# Side-chain changes in a nanobody against a VapC toxin

The target is a type II toxin-antitoxin system VapC family toxin from Comamonadaceae.

Target sequence: MKVVIDNSVVMRWLFNDGTKADKDYATKVAGLVETHDVHVPALFVAEAANVISRALKAQVINADDSTTCFELINEMAATIASPKDTHAVMQLTQRAQEDNLSAYDASYLLLAENLNCALATLDKDLRKAAKRRKIEIACL

Starting nanobody, numbered sequentially rather than by an antibody scheme: QVQLVESGGALVQPGGSLRLSCAASGFSVIFYEMRWYRQAPGKEREWVAGMAGALGRTSYEDSVKGRFTISRDDARNTVYLQMNSLKPEDTAVYYCNVYGPPEYWGQGTQVTVSS

All structures and changes in binding described here are computed predictions, not laboratory measurements.

## 1. R57K and Y99F

The first candidate makes two changes to the starting design. Binder R57, in CDR2, has no lasting contact with the target, while Y99, in CDR3, hydrogen-bonds to target K20 and D24.

Predicted affinity decreases, so the starting design remains the parent, the best design so far. K57 also finds no steady partner, and F99, lacking the hydroxyl, only grazes target T27. Position 99 is the likelier cause, although this pair cannot separate the two.

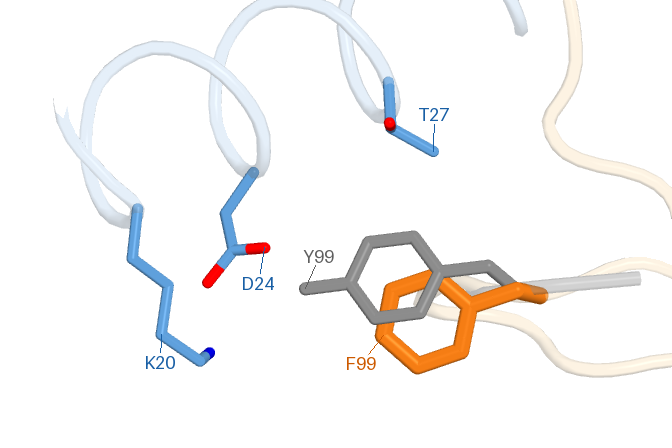
Y99F beside target K20, D24 and T27, with the old side chain in gray, the new one in orange and target residues in blue. The close-ups each come from a single predicted structure, whose polar contacts are dashed; a bond that most other predictions lack is treated as absent in the text.

## 2. G53F

Binder G53, in CDR2, lightly brushes target W13, L14 and N16. With phenylalanine in its place, the candidate is expected to be a much weaker binder and is dropped.

The nanobody can no longer be placed on the target with confidence, so there are no new contacts to interpret. The loop probably lies too close to the target to accommodate a ring here.

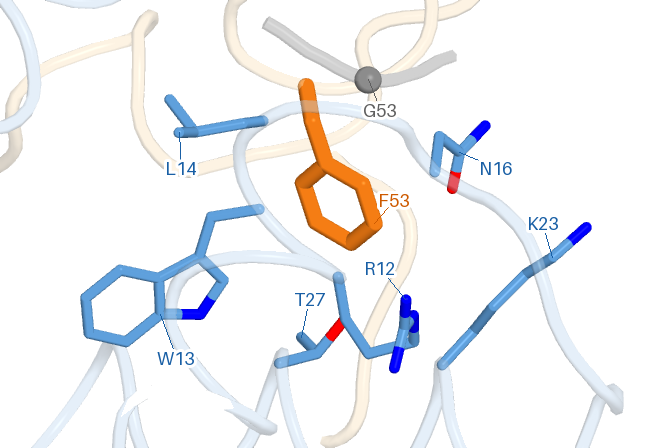
G53F with nearby target residues, including W13, L14 and N16.

## 3. S28K and M34I

Both changes lie in CDR1. Binder S28 hydrogen-bonds to target E75 and, through its backbone, to target E34, whereas binder M34 makes no consistent target contact.

This candidate comes out ahead in the prediction and becomes the parent, carrying both changes forward. K28 rests against target E34 and forms a salt bridge with E75, while I34 gains no steady contact. A long, positive side chain suits this acidic patch and probably explains the gain, though an indirect contribution from M34I cannot be excluded.

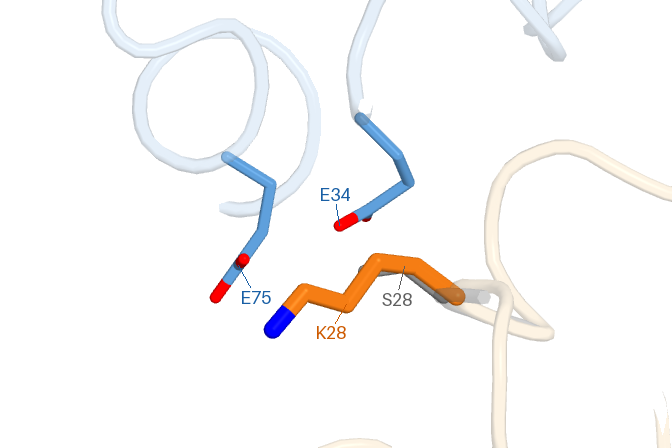
S28K with target E34 and E75.

## 4. A54N

In CDR2, binder A54 lies against target L14 and shares a backbone-to-backbone hydrogen bond with target W13. The predicted effect of asparagine is strongly negative, and alanine stays.

N54 hydrogen-bonds to the backbone of target L14 and contacts L14, T68 and L72, but its neighbours suffer. Binder A52 leaves target N16, and binder L55 loses both its backbone bond to L14 and its contact with T68. The larger residue seems to gain its own contacts by displacing the loop around it.

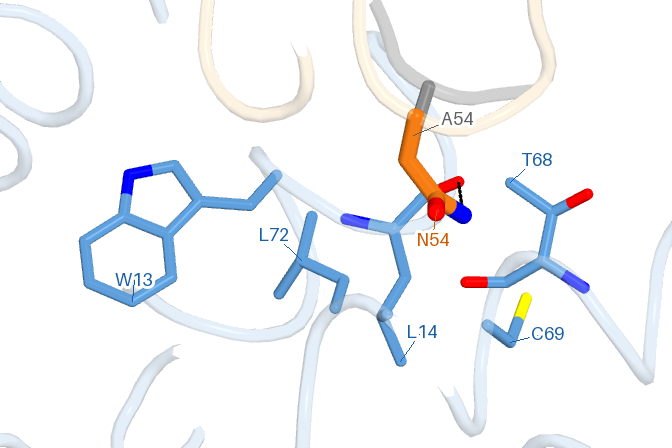
A54N among target W13, L14, T68, C69 and L72.

## 5. F31L

Binder F31, in CDR1, sits in a largely hydrophobic pocket formed by target W13, A30, V33, L72, E75 and M76. The leucine candidate is predicted to bind worse and is not kept.

L31 still reaches W13, A30, V33 and L72, but no longer E75 or M76. Binder K28 gains a backbone hydrogen bond to target E34, apparently too little to compensate. Leucine is suitably hydrophobic but probably fills the pocket less completely.

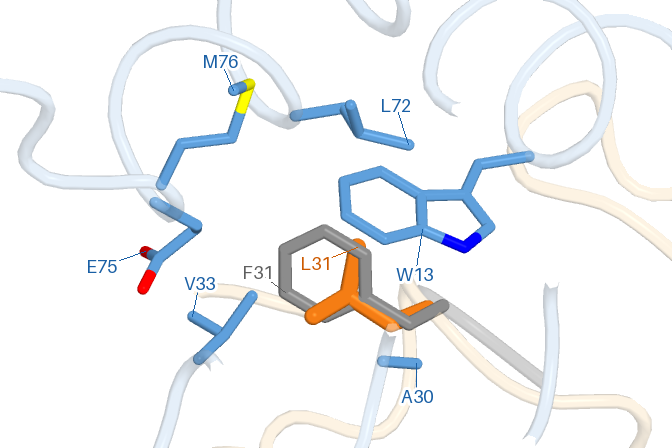
F31L surrounded by target W13, A30, V33, L72, E75 and M76.

## 6. G53A

This change adds a methyl group to binder G53, where CDR2 skims target W13, L14 and N16. The candidate comes out behind in the prediction, so the parent keeps glycine.

A53 retains only a faint contact with W13, and binder A54 loses its backbone hydrogen bond to that residue. Even the smallest addition appears to disturb the backbone pairing, either through crowding or because the loop needs a conformation that glycine adopts more easily.

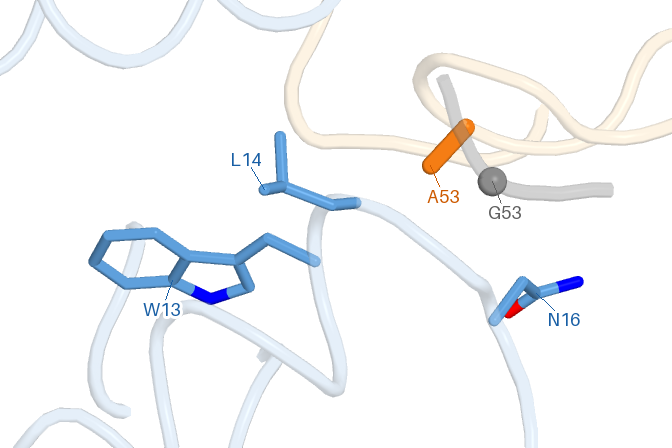
G53A next to target W13, L14 and N16.

## 7. I30V and G100S

Binder I30, in CDR1, leans on target E71 and L72, and G100, in CDR3, makes marginal contact with target D24 and T27. With valine and serine in their places, predicted affinity decreases sharply, and neither is retained.

V30 keeps only L72, and S100 just reaches T27. Binder A54 gains target L72, but binder L55 loses T68 and binder P101 loses D24 and K28. Shortening residue 30 may thin the packing while serine shifts CDR3, but the share of each is unknown.

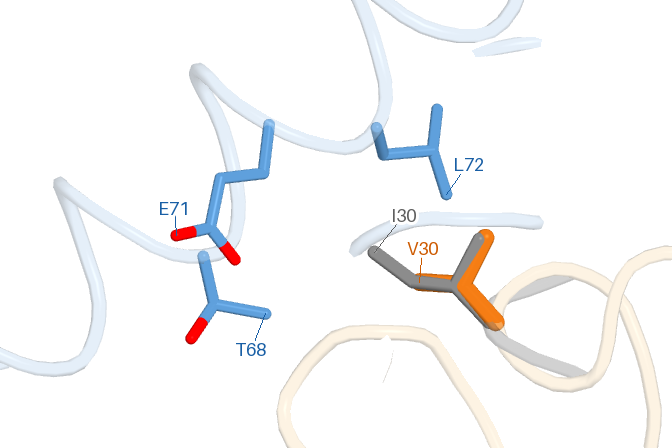
I30V with target T68, E71 and L72.

## 8. L55F

Binder L55, in CDR2, nestles among target L14, F15, D65, T68 and C69, and its backbone hydrogen-bonds to that of L14. Phenylalanine is expected to make a weaker binder, and the parent stands.

F55 reaches target I61 but gives up T68 and the backbone bond, while binder I30 picks up T68. The bulkier ring likely prevents the loop from seating as closely against the target backbone.

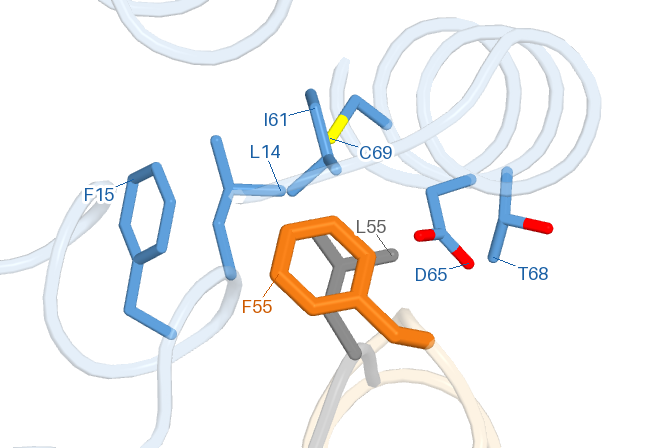
L55F among target L14, F15, I61, D65, T68 and C69.

## 9. Y99F

Now made alone, this change removes the hydroxyl from binder Y99, the CDR3 residue that hydrogen-bonds to target K20 and D24. The predicted effect is negative, and the change is discarded.

F99 has neither bond and only brushes target T27, while binder L55 loses its packing against target L14. One reading is that a large ring with no polar tip is a poor neighbour for these charged residues.

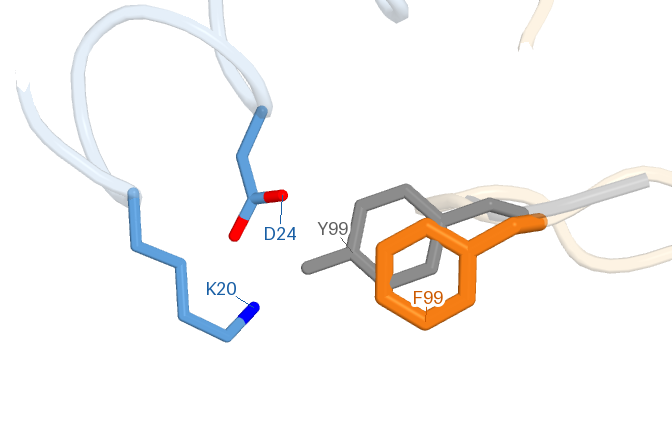
Y99F with target K20 and D24.

## 10. G26A

Binder G26, in CDR1, has only a glancing contact with target E34. Alanine leaves predicted affinity essentially unchanged, and the parent is retained.

A26 meets E34 just as lightly. Elsewhere, binder R57 gains a hydrogen bond to the backbone of target F15, with no evident benefit. This peripheral position seems to have room for a methyl group but little use for one.

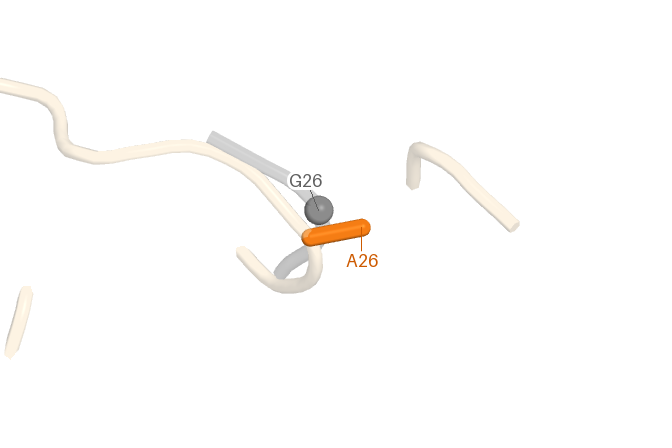
G26A, with no target residue near enough to be drawn.

## 11. F31W

Tryptophan enlarges the ring of binder F31, which contacts target W13, A30, V33, L72, E75 and M76. The candidate falls far behind in the prediction and is set aside.

No reliable arrangement of the complex emerges. The likely inference is that the double ring exceeds the space available in the pocket.

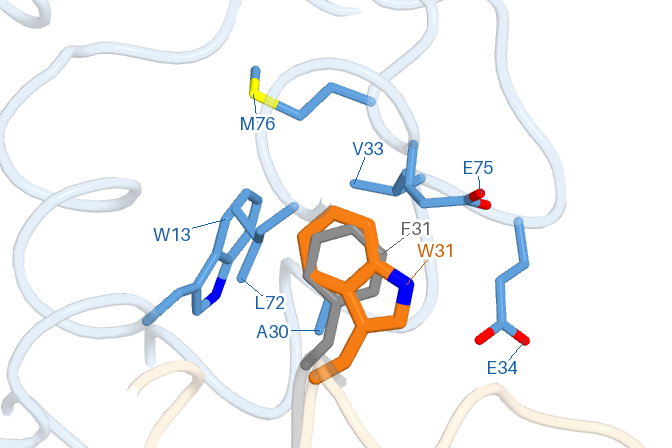
F31W with target W13, A30, V33, E34, L72, E75 and M76.

## 12. G53N and A54Y

Two CDR2 neighbours change together. Binder G53 skims target W13, L14 and N16, while A54 contacts L14 and pairs its backbone with that of W13.

This candidate is predicted to bind much worse, and both changes are dropped. Its position on the target is too uncertain for contacts to be read. Neither change can be blamed alone, but crowding would agree with the earlier enlargements at both positions.

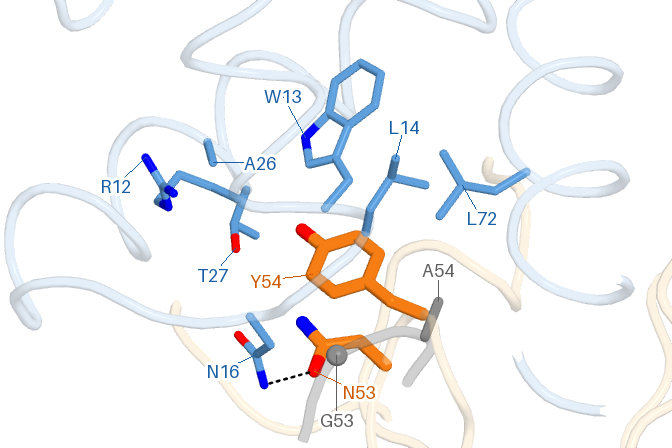
G53N and A54Y with target residues including W13, L14, N16 and L72.

## 13. I30R

Arginine replaces binder I30, which lies against target E71 and L72. Predicted affinity decreases greatly, so isoleucine remains.

R30 forms a salt bridge with E71 and still contacts L72. However, binder K28 loses target E34, binder F31 loses M76, and binder L55 loses its backbone bond to L14. Fitting in the long side chain apparently unsettles both CDR1 and CDR2, at a cost the new charge pair cannot repay.

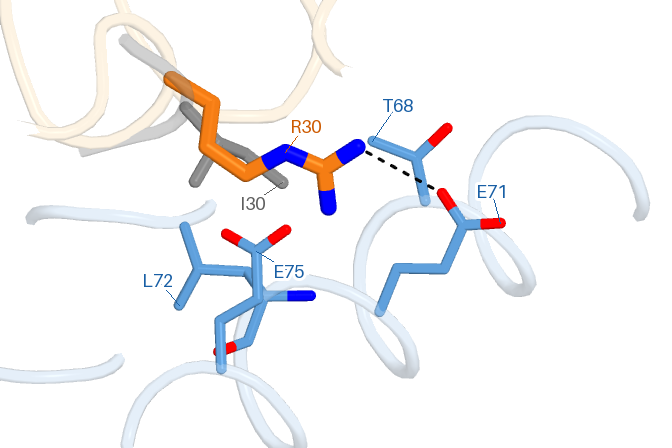
I30R beside target T68, E71, L72 and E75.

## 14. E33W

Binder E33, in CDR1, only just reaches target N16. With tryptophan here, the candidate is expected to be a weaker binder and is not carried forward.

W33 lies against target N16 and K23, so the contacts alone do not explain the decline. Possibly a large aromatic group suits these polar residues less well than glutamate does.

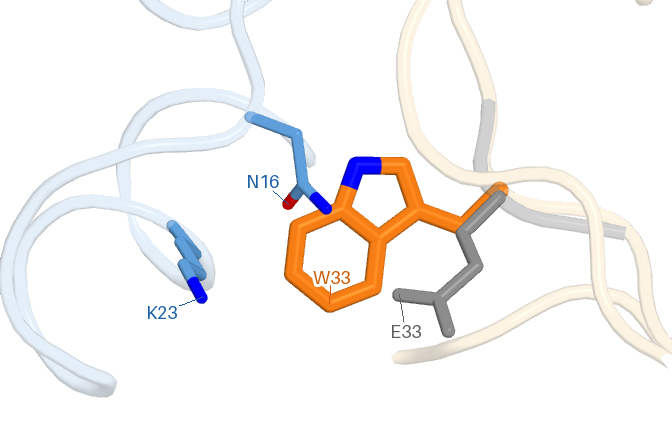
E33W with target N16 and K23.

## 15. Y99V

A small, branched valine replaces binder Y99, the hydrogen-bonding partner of target K20 and D24. Predicted affinity increases, and this candidate becomes the parent.

V99 loses both bonds and only grazes target T27, but binder P101 now also settles against T27. Those hydrogen bonds are therefore dispensable in the model. Phenylalanine loses them too while keeping the bulk, which suggests that removing the ring lets CDR3 sit better against the target helix.

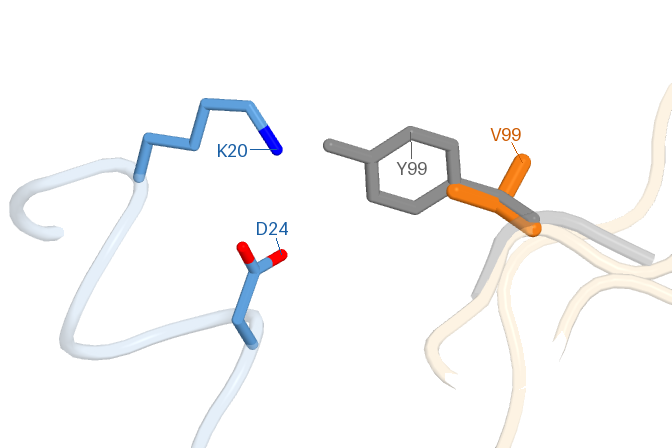
Y99V with target K20 and D24.

## 16. F31H

Histidine puts a smaller, more polar ring in place of binder F31, amid target W13, A30, V33, L72, E75 and M76. The predicted effect is severely negative, and phenylalanine stays.

The prediction gives no trustworthy placement of the nanobody. Burying histidine's nitrogens among mostly nonpolar residues is probably costly. Together with leucine and tryptophan, this suggests that the pocket selects for both size and hydrophobicity.

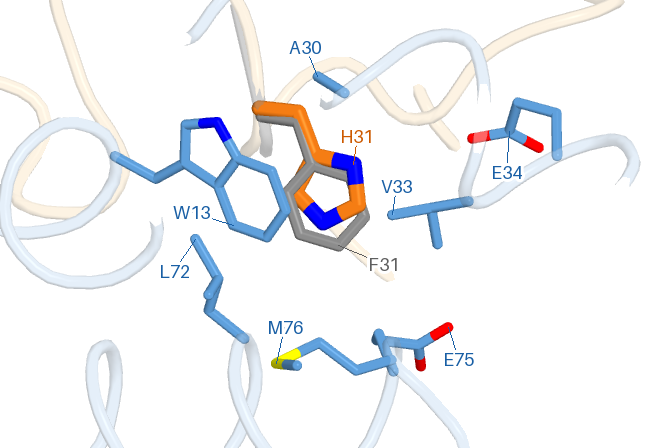
F31H amid target W13, A30, V33, E34, L72, E75 and M76.

## 17. F27I

Binder F27, in CDR1, makes only slight contact with target E34. The isoleucine candidate is predicted to bind better and becomes the parent.

I27 touches E34 just as slightly, so the contacts offer no explanation. An effect on the shape of CDR1 is possible but unproven.

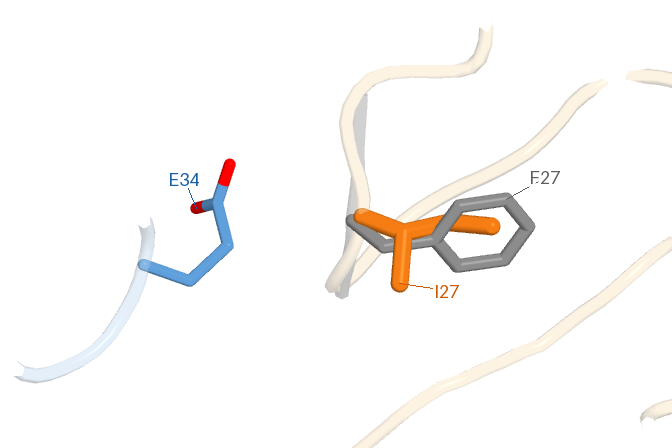
F27I with target E34.

## The resulting design and what the target wants

The best design overall carries F27I, S28K, M34I and Y99V. It is expected to be a much stronger binder than the starting nanobody, and its interface is modelled with confidence.

Final sequence: QVQLVESGGALVQPGGSLRLSCAASGIKVIFYEIRWYRQAPGKEREWVAGMAGALGRTSYEDSVKGRFTISRDDARNTVYLQMNSLKPEDTAVYYCNVVGPPEYWGQGTQVTVSS

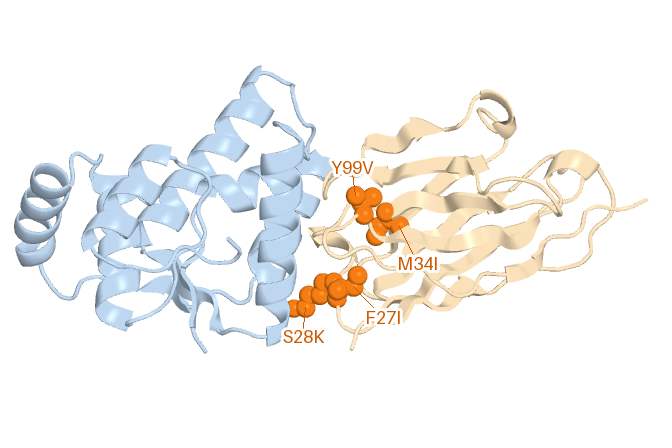
The whole final complex, with the target in pale blue, the binder in pale orange and the side chains that differ from the start as orange spheres.

In CDR1, the predictions favor phenylalanine at binder position 31, filling the pocket around target W13, V33, L72 and M76. Beside it they favor isoleucine at 30, against target E71 and L72, and lysine at 28, paired with target E75, although that lysine is assessed only together with M34I. Isoleucine is preferred to phenylalanine at 27. Binder Y32, never varied, contacts target T27 and A30 and hydrogen-bonds to the backbone of G31.

In CDR2, they favor glycine at 53, alanine at 54 and leucine at 55, which let the binder's backbone pair with that of target W13 and L14. In CDR3, they prefer valine at 99 to tyrosine or phenylalanine, with binder P101 resting on target D24, T27 and K28.

The predictions argue against extra bulk at binder positions 53 to 55, a smaller, larger or more polar residue at 31, arginine at 30 and tryptophan at 33. Against this target, they favor preserving the fit of a whole loop over adding a contact that costs its neighbours theirs.